The target is a DUF6922 domain-containing protein from the Parcubacteria group.

Target sequence: MLPNFLQTALWSYDLKKMTKNRYKNLIITQILNFGDWRQLQWLLQNYSAKEIKEVLKNPARGMWRADVINYWEKIFNIRIPKSKALKALWPPYAK

Starting antibody Fv, with the heavy and light chains each numbered sequentially: VH: QVQLQQSGAELVKPGASVKLSCKASGYTFTIYNMYWVKQRPGQGLEWIGEIDPENDKTNFNEKFKSKATLTVDKSSSTAYMQLSSLTSEDSAVYYCTRGNFYAYWGQGTLVTVSA VL: DIQMTQSPASLSVSVGETVTITCRASENIGIFLAWYQQKQGKSPQLLVYAASNLFDGVPSRFSGSGSGTQYSLKINSLQSEDFGSYYCQHFYDDPYTFGGGTKLEIK

Here is the predicted structure of the unmutated complex.
Amino acid sequence: MLPNFLQTALWSYDLKKMTKNRYKNLIITQILNFGDWRQLQWLLQNYSAKEIKEVLKNPARGMWRADVINYWEKIFNIRIPKSKALKALWPPYAK
Amino acid sequence: QVQLQQSGAELVKPGASVKLSCKASGYTFTIYNMYWVKQRPGQGLEWIGEIDPENDKTNFNEKFKSKATLTVDKSSSTAYMQLSSLTSEDSAVYYCTRGNFYAYWGQGTLVTVSA
Amino acid sequence: DIQMTQSPASLSVSVGETVTITCRASENIGIFLAWYQQKQGKSPQLLVYAASNLFDGVPSRFSGSGSGTQYSLKINSLQSEDFGSYYCQHFYDDPYTFGGGTKLEIK
């Protein structure tokens, strides 16, 4: 179902029990935060701009690195409300 | 191998309807949207719309919303596009293509609308 | 709607030359841009996705670049099989519009 090379970005998950559509938010979140180049290319081939933007516009609490959010806001040309972005950070930053 | 096999050429009269098919193989049909694209000679490419085979949700280019109807048959892994109230403006090659960046295309179906 | 302005409309060049085709988007589309090649009588084929990523099996003489509103497809050392039409398309928001195309003729 999911290709085996995704395992390093999804290190605590059993890929055999996952599907692309049911686990969309998790897969996009993990690859954008931790993925290597091959995994990022897979993500871009397998999810629409709408799907990727929706995940970034509603970032899961505590699942995101600070520099990653800023990077993808620019690359995807999206705006994430600052309050949502701050709540999504791991580790939490004093700001 | 991902393959999209489209139905054969159609010669139809103005005012009629035609239903085009696109049979998918080599991947799990329900996990990618199917897109439809129109190409008239000398006029380039136009996105018609898309369908999500999982839940039958569609999204259309406004230009085609009253012209095209998109459906799927999950059991045969086949997408369909029906074109209604045909005019000469509908004479074109129609492609199906699988989701994101259109990596996989059908061979195209020529539709000719002639009185 | 986002408009894609593609240039040049046609181009006549010799084998071995380097060609650059451009697309301008009417608004910022980020990396959500693809390039296609269409040989006469055939379906379009994906060359580049997400602005700069070469699709599997595409020769390395092809490359894509750009972001924001300006995008380019570069073909180094043209081969005779590169004859055909080239299109860009954005995937940022519906409708997903194509550029007007570039017809590449080999002398």
């Amino acid at each position: 179902m999911l290709p085996n090379f995704l395992q390093t970005a999804l290190w605590s998950y059993d890929l055999k029990k996952m599907t692309k559509n049911r686990y969309k938010n998790l897969i996009i979140t993990q690859i954008l935060n931790f993925g290597d180049w091959r995994q990022l290319q897979w993500l871009l081939q397998n999810y629409s701009a709408k799907e990727i933007k929706e995940v970034l516009k509603n970032p899961a609490r505590g699942m995101w690195r600070a520099d990653v959010i800023n990077y993808w806001e620019k690359i995807f040309n999206i705006r994430i409300p600052k309050s949502k972005a701050l709540k999504a950070l791991w580790p939490p930053y004093a700001k | 191998q991902v393959q999209l096999q489209q139905s054969g050429a159609e010669l139809v009269k103005p005012g009629a309807s035609v239903k085009l098919s696109c049979k998918a193989s080599g991947y799990t049909f329900t996990i990618y949207n199917m897109y439809w694209v129109k190409q008239r000679p000398g006029q380039g490419l136009e996105w018609i719309g898309e369908i999500d085979p999982e839940n039958d949700k569609t999204n259309f280019n406004e230009k085609f919303k009253s012209k095209a109807t998109l459906t799927v048959d999950k059991s045969s892994s086949t997408a369909y596009m029906q074109l209604s109230s045909l005019t000469s403006e509908d004479s074109a090659v129609y492609y199906c293509t699988r989701g994101n960046f259109y990596a996989y295309w059908g061979q195209g179906t020529l539709v000719t609308v002639s009185a | 709607d986002i408009q894609m302005t593609q240039s040049p409309a046609s181009l006549s060049v010799s084998v071995g030359e380097t060609v650059t085709i451009t697309c301008r988007a009417s608004e910022n589309i980020g990396i959500f841009l693809a390039w296609y090649q269409q040989k006469q009588g055939k379906s379009p084929q994906l060359l580049v996705y997400a602005a700069s990523n070469l699709f599997d099996g595409v020769p390395s003489r092809f490359s894509g670049s750009g972001s924001g509103t300006q995008y380019s497809l570069k073909i180094n050392s043209l081969q005779s099989e590169d004859f055909g039409s080239y299109y860009c398309q954005h995937f940022y928001d519906d409708p997903y519009t194509f550029g007007g195309g570039t017809k590449l003729e080999i002398k």

All structures and changes in binding described here are computational predictions rather than experimental observations.

The first step, heavy Y32T/light G30N, lowers predicted affinity sharply. In the starting design, which serves as the baseline, heavy Y32 rests against target K20 and N46 and hydrogen-bonds to the latter, while light G30 only brushes target I75 and N77. Threonine lacks the ring's reach, and asparagine adds bulk where there was no side chain. Either could matter, but the variant has no reliable pose to inspect.

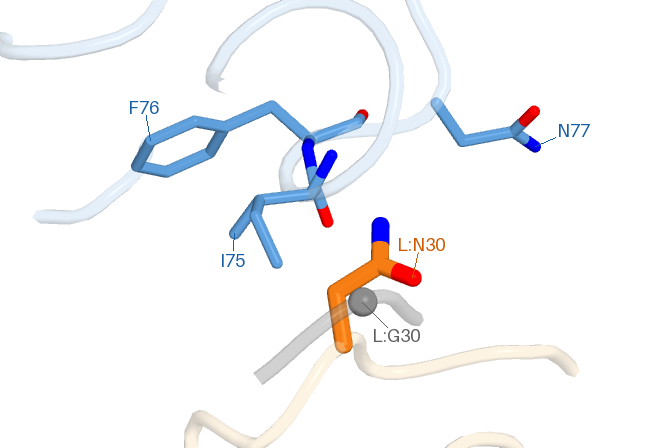
Light G30N beside target I75, F76 and N77, with the old side chain in gray, the new one in orange and target residues in blue. Each close-up shows one of several predicted models, with close polar atoms joined by dashes; the text goes by what most predictions agree on, which may be fewer bonds.

With heavy N100L/light G30Y, predicted affinity again falls steeply. Heavy N100, in CDR-H3, hydrogen-bonds to the backbone of target L44, Y47 and S48 and lies against Q45 and Y47. Leucine is similar in size but has no amide, so it would probably leave backbone groups without partners. The tyrosine may also crowd light CDR-L1, and the complex cannot be modelled with confidence.

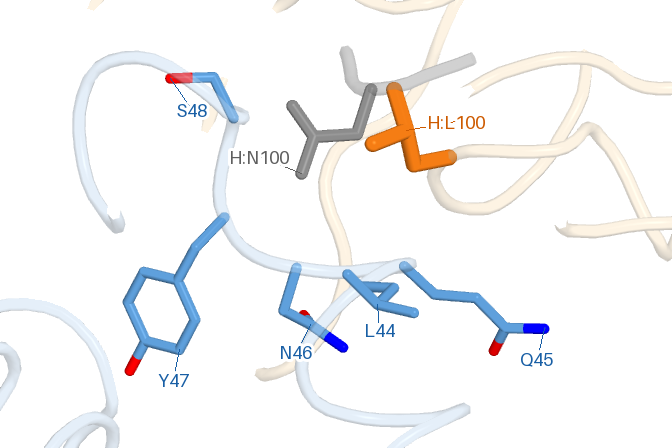
Heavy N100L with target residues L44 to S48.

Heavy T30V/light Y92S also produces a large fall in predicted affinity. Light Y92, in CDR-L3, both packs against and hydrogen-bonds to target K53 and N77, whereas heavy T30 merely grazes target N21. Serine offers neither the ring's surface nor a charge to attract the lysine, which makes it the likelier cause, although no dependable pose confirms this.

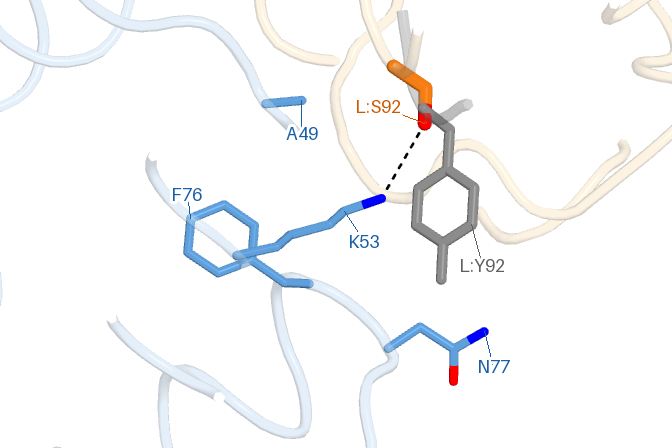
Light Y92S with target A49, K53, F76 and N77.

Predicted affinity drops far below the baseline with heavy F101A/light I31W. Both original residues lie on a hydrophobic patch of the target, heavy F101 on L44 and light I31 on L44, I75 and F76. Alanine removes a ring from this patch, while tryptophan may be too large for the isoleucine's place. With the binding mode uncertain, the two effects cannot be separated.

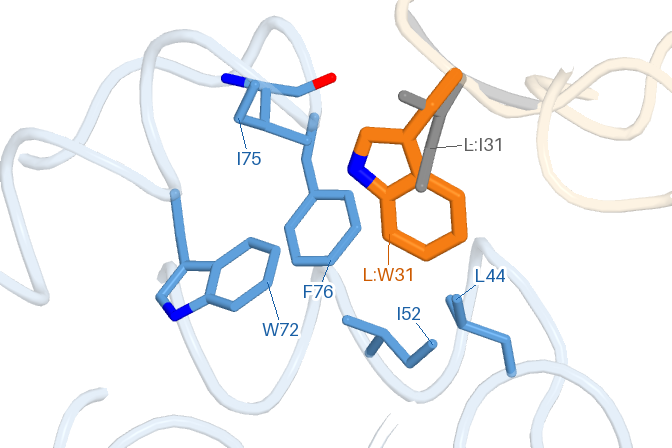
Light I31W, laid onto the earlier design's pose, with target L44, I52, W72, I75 and F76.

Under light I29V/Y92E, predicted affinity rises. Light position 29 has no steady target contact before or after. At light 92, the tyrosine's contacts with target K53 and N77 give way to a salt bridge between glutamate and K53, a plausible source of the gain. The pose also shifts: heavy I31 meets target P3, and heavy Y32 settles against target W42 and Q45, giving up K20 and its hydrogen bond to N46. Heavy N100 stops packing on target Y47. Both swaps enter the baseline.

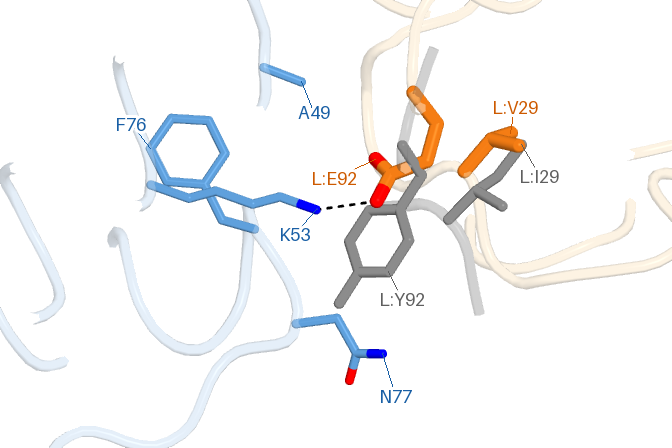
Light Y92E and I29V, with target A49, K53, F76 and N77.

On this baseline, heavy I31W/N100D brings a steep fall in predicted affinity and leaves no trustworthy pose. Heavy I31 had been resting on target P3, where tryptophan may not fit. Aspartate keeps the shape of heavy N100 but cannot donate side-chain hydrogen bonds. If the asparagine donates to the backbone carbonyls of target L44 and Y47, a carboxylate would repel them, so both aspartate and leucine would be poor substitutes.

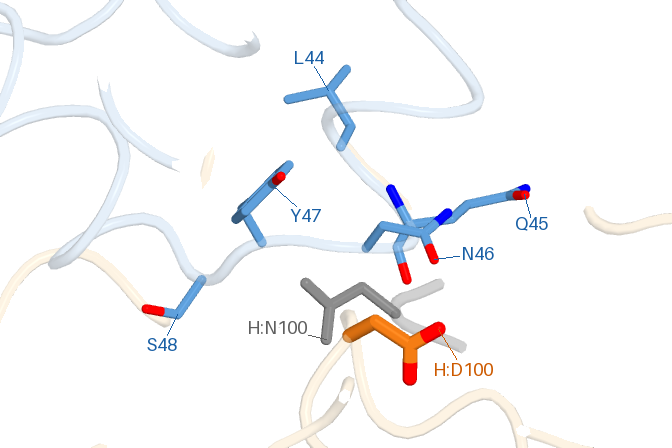
Heavy N100D with target residues L44 to S48.

The step to heavy T30I/light F91L lowers predicted affinity greatly. Heavy T30 makes only glancing contact with target K20, as does light F91 with target A49, yet the variant cannot be placed confidently on the target. These contacts do not explain so large a loss.

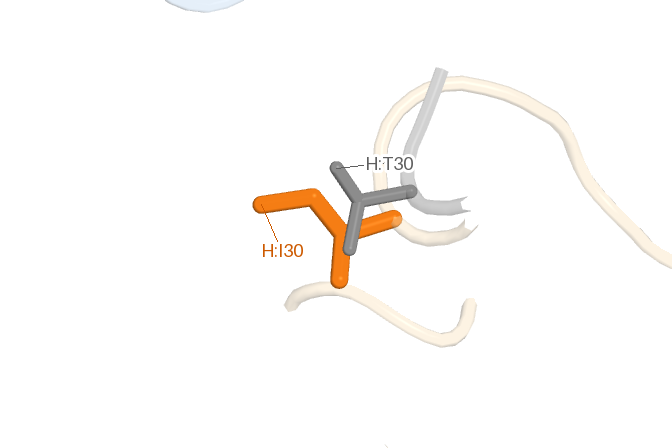
Heavy T30I, laid onto the earlier design's pose, with no target residue close enough to be drawn.

For heavy M34I/light Y96R, predicted affinity rises sharply. Light Y96 had only skimmed target S48, and neither new side chain touches the target steadily. Elsewhere, heavy I31 gains packing on target W42, heavy N33 hydrogen-bonds to target K20, and the heavy N100 backbone adds a hydrogen bond to target Q45. Heavy E54 loses a bond to the backbone of target N21, and light N28 no longer packs on target N77. The benefit is presumably indirect, perhaps through repositioned loops, and cannot be assigned to either swap. Both join the baseline.

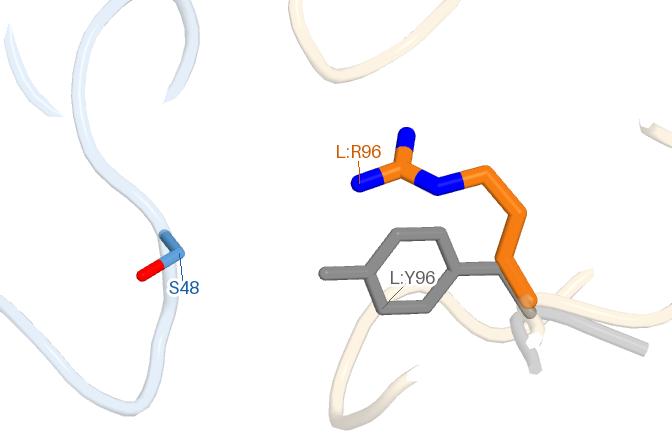
Light Y96R with target S48.

Predicted affinity falls with heavy N55S/light F55L. At heavy 55, serine grazes target N21 much as asparagine did, while leucine at light 55 loses the phenylalanine's faint contact with target Q41. Heavy E54 also stops packing against target N21. These small changes at the edges may account for the decline, though only tentatively.

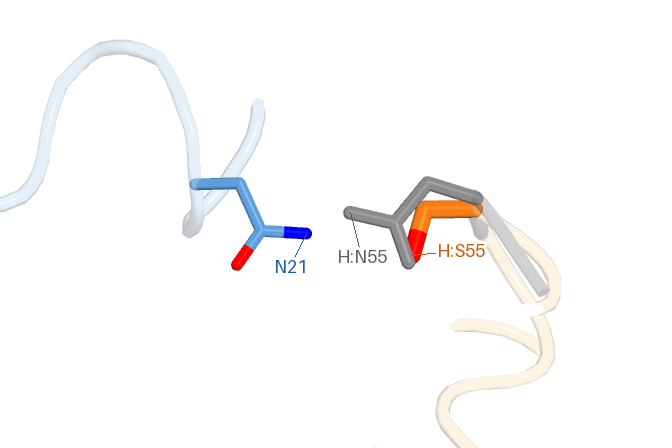
Heavy N55S with target N21.

A large fall in predicted affinity follows heavy I31L/E54Y. Heavy I31 packs on target P3 and W42, but leucine keeps neither contact, making only a backbone hydrogen bond to target K20. Heavy E54, in CDR-H2, hydrogen-bonds to and lies against target T19 and N21, whereas tyrosine scarcely reaches N21. The losses spread: heavy Y32 leaves target W42, and target K20 loses both its hydrogen bond with heavy N33 and its salt bridge with heavy D52. The polar contacts around this target loop appear to depend on one another.

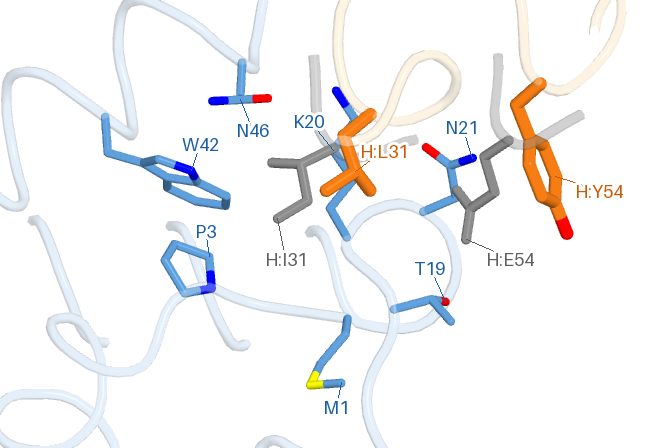
Heavy I31L and E54Y, with target M1, P3, T19, K20, N21, W42 and N46.

Heavy E54L/N55L likewise sends predicted affinity far down. Leucine at heavy 55 does gain packing on target N21, but leucine at heavy 54 forfeits the hydrogen bonds to target T19 and N21. Heavy D52 loses its bond to N21 as well, and heavy I31 comes away from target W42. Nonpolar contact seems a poor exchange for hydrogen bonds at this polar loop.

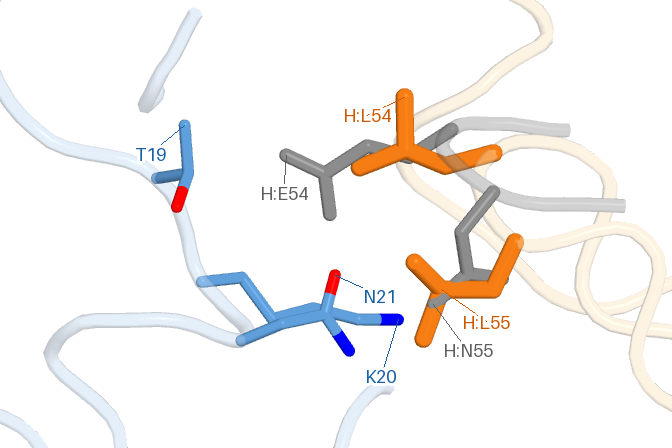
Heavy E54L and N55L, with target T19, K20 and N21.

With heavy I31L/light E92Y, predicted affinity falls a long way. The leucine holds target P3 but again misses W42, suggesting that isoleucine's branching fits better. The restored tyrosine packs on target K53 and hydrogen-bonds to the backbone of target N77, and light N28 regains N77, but the glutamate's salt bridge is gone. Hydrogen bonds from heavy N33 to target K20 and from heavy E54 to target T19 also disappear. The result is consistent with a preference for an acid at light 92, without isolating it.

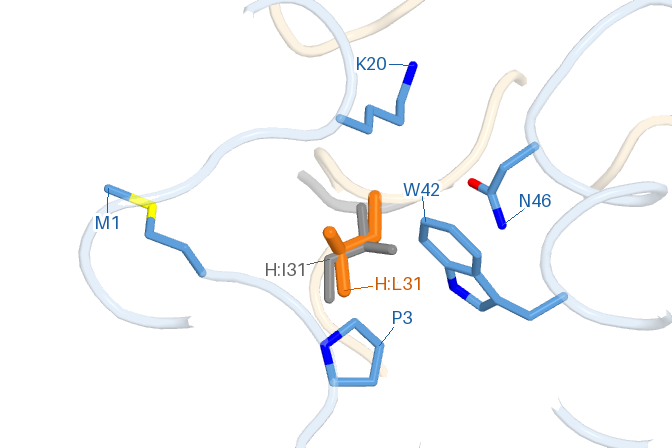
Heavy I31L with target M1, P3, K20, W42 and N46.

Predicted affinity falls steeply for heavy R98S/N100L, and the pose becomes unreliable. Heavy R98 only brushes target Q45, though it may support CDR-H3 from its base. Leucine at heavy 100 again removes the amide facing the backbone of target L44 and Y47. That this swap fares badly with different partners strengthens the inference that the asparagine matters.

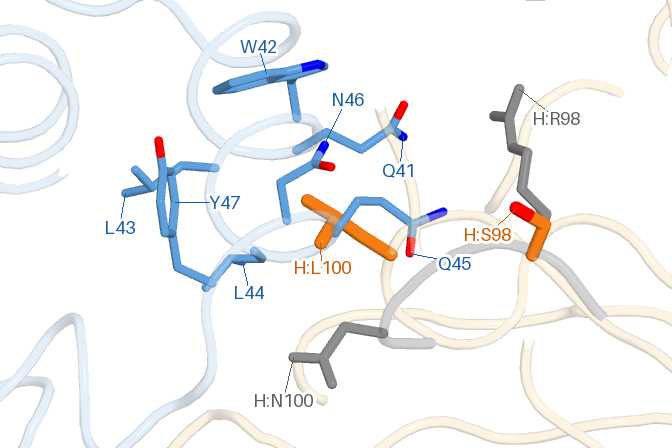
Heavy N100L and R98S, laid onto the earlier design's pose, with target residues Q41 to Y47.

Heavy D52N/light N53F lowers predicted affinity. At light 53, phenylalanine lies against target W37 as asparagine did. Neutralizing heavy D52, however, removes its salt bridge with target K20 and its hydrogen bond to target N21. Heavy N33 also loses K20 and heavy E54 loses target T19, while light N28 gains packing on target N77. The missing charge is the more likely explanation.

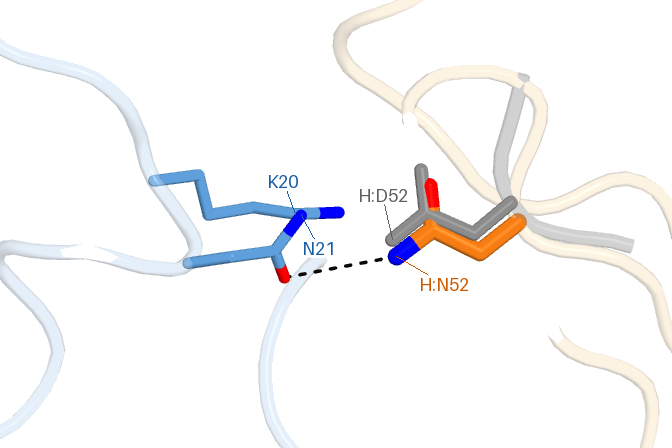
Heavy D52N with target K20 and N21.

Light F32L/N53F causes a large fall in predicted affinity, with no credible pose. Light F32 sits on target A49 and F76, and leucine offers them a smaller, non-aromatic surface. Since light N53F kept its contact with target W37 in the preceding step, suspicion rests mainly on the lost ring, although that swap is not tested alone.

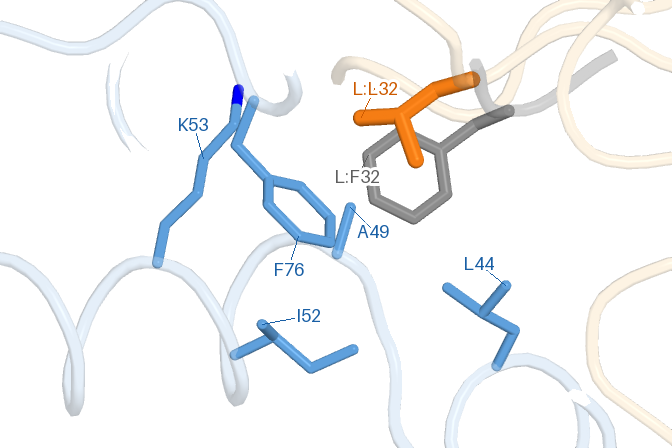
Light F32L with target L44, A49, I52, K53 and F76.

For light F32Y/N53G, predicted affinity is also far lower. Tyrosine preserves the packing on target A49 and F76, while glycine gives up the contact with target W37. That loss, a more flexible CDR-L2 or a hydroxyl poorly suited to the hydrophobic patch could each contribute, but the contacts alone hardly account for the size of the fall.

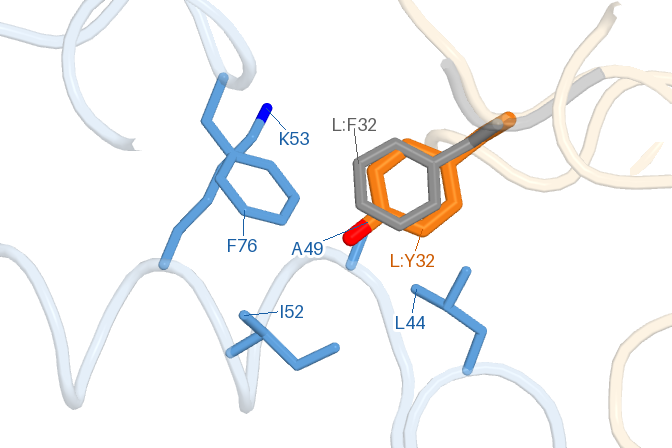
Light F32Y with target L44, A49, I52, K53 and F76.

Light F91K/E92I lowers predicted affinity steeply and leaves the binding mode unresolved. Light F91 lies at the fringe of target L44 and A49, where lysine would put a charge beside nonpolar side chains. Isoleucine at light 92 cannot form the salt bridge with target K53. Both changes plausibly work against this surface.

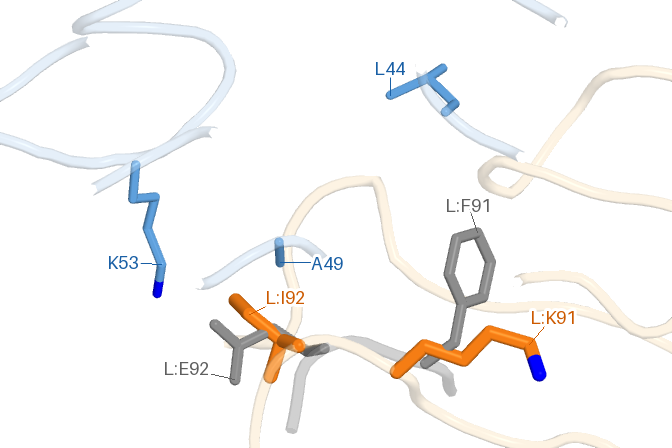
Light E92I and F91K, with target L44, A49 and K53.

The best design overall therefore carries heavy M34I and light I29V/Y92E/Y96R. Its interface is modelled with confidence, and its predicted affinity is far above that of the starting design.

Final sequence: VH: QVQLQQSGAELVKPGASVKLSCKASGYTFTIYNIYWVKQRPGQGLEWIGEIDPENDKTNFNEKFKSKATLTVDKSSSTAYMQLSSLTSEDSAVYYCTRGNFYAYWGQGTLVTVSA VL: DIQMTQSPASLSVSVGETVTITCRASENVGIFLAWYQQKQGKSPQLLVYAASNLFDGVPSRFSGSGSGTQYSLKINSLQSEDFGSYYCQHFEDDPRTFGGGTKLEIK

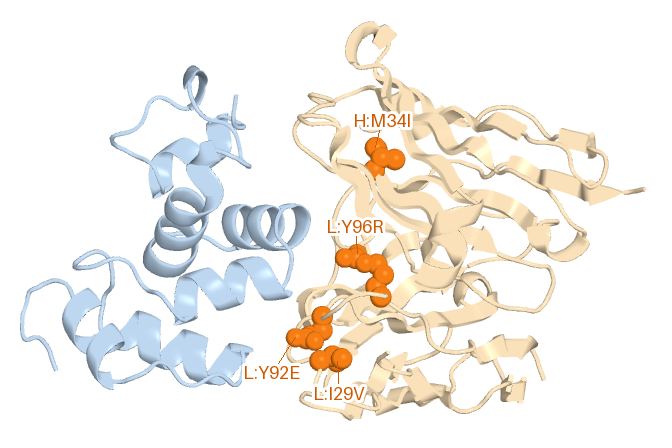
The whole final complex, with the target in pale blue, the binder in pale orange and the side chains that differ from the start as orange spheres.

The predictions favor a binder that covers the target's hydrophobic patch with closely fitting side chains: light I31 and F32 and heavy F101, over target L44, A49, I75 and F76. Beside them, they favor the small amide of heavy N100 against the backbone of target L44 and Y47. Heavy I31 and Y32 supply branched and aromatic surfaces for target P3 and W42, while light Y49 meets target Q41 and light N53 rests on target W37.

At the edges, the predictions favor acids opposite the target's lysines, with light E92 facing K53 and heavy D52 facing K20, supported by hydrogen bonds from heavy N33 and E54 to the target loop spanning T19 to N21. Heavy I34 and light V29 and R96 are worth retaining despite their lack of steady target contact. Because every step pairs two swaps, these preferences remain inferences. On that footing, the changes to avoid are removing the acids, replacing heavy N100 with leucine or aspartate, reshaping the hydrophobic contacts, and cutting light N53 back to glycine.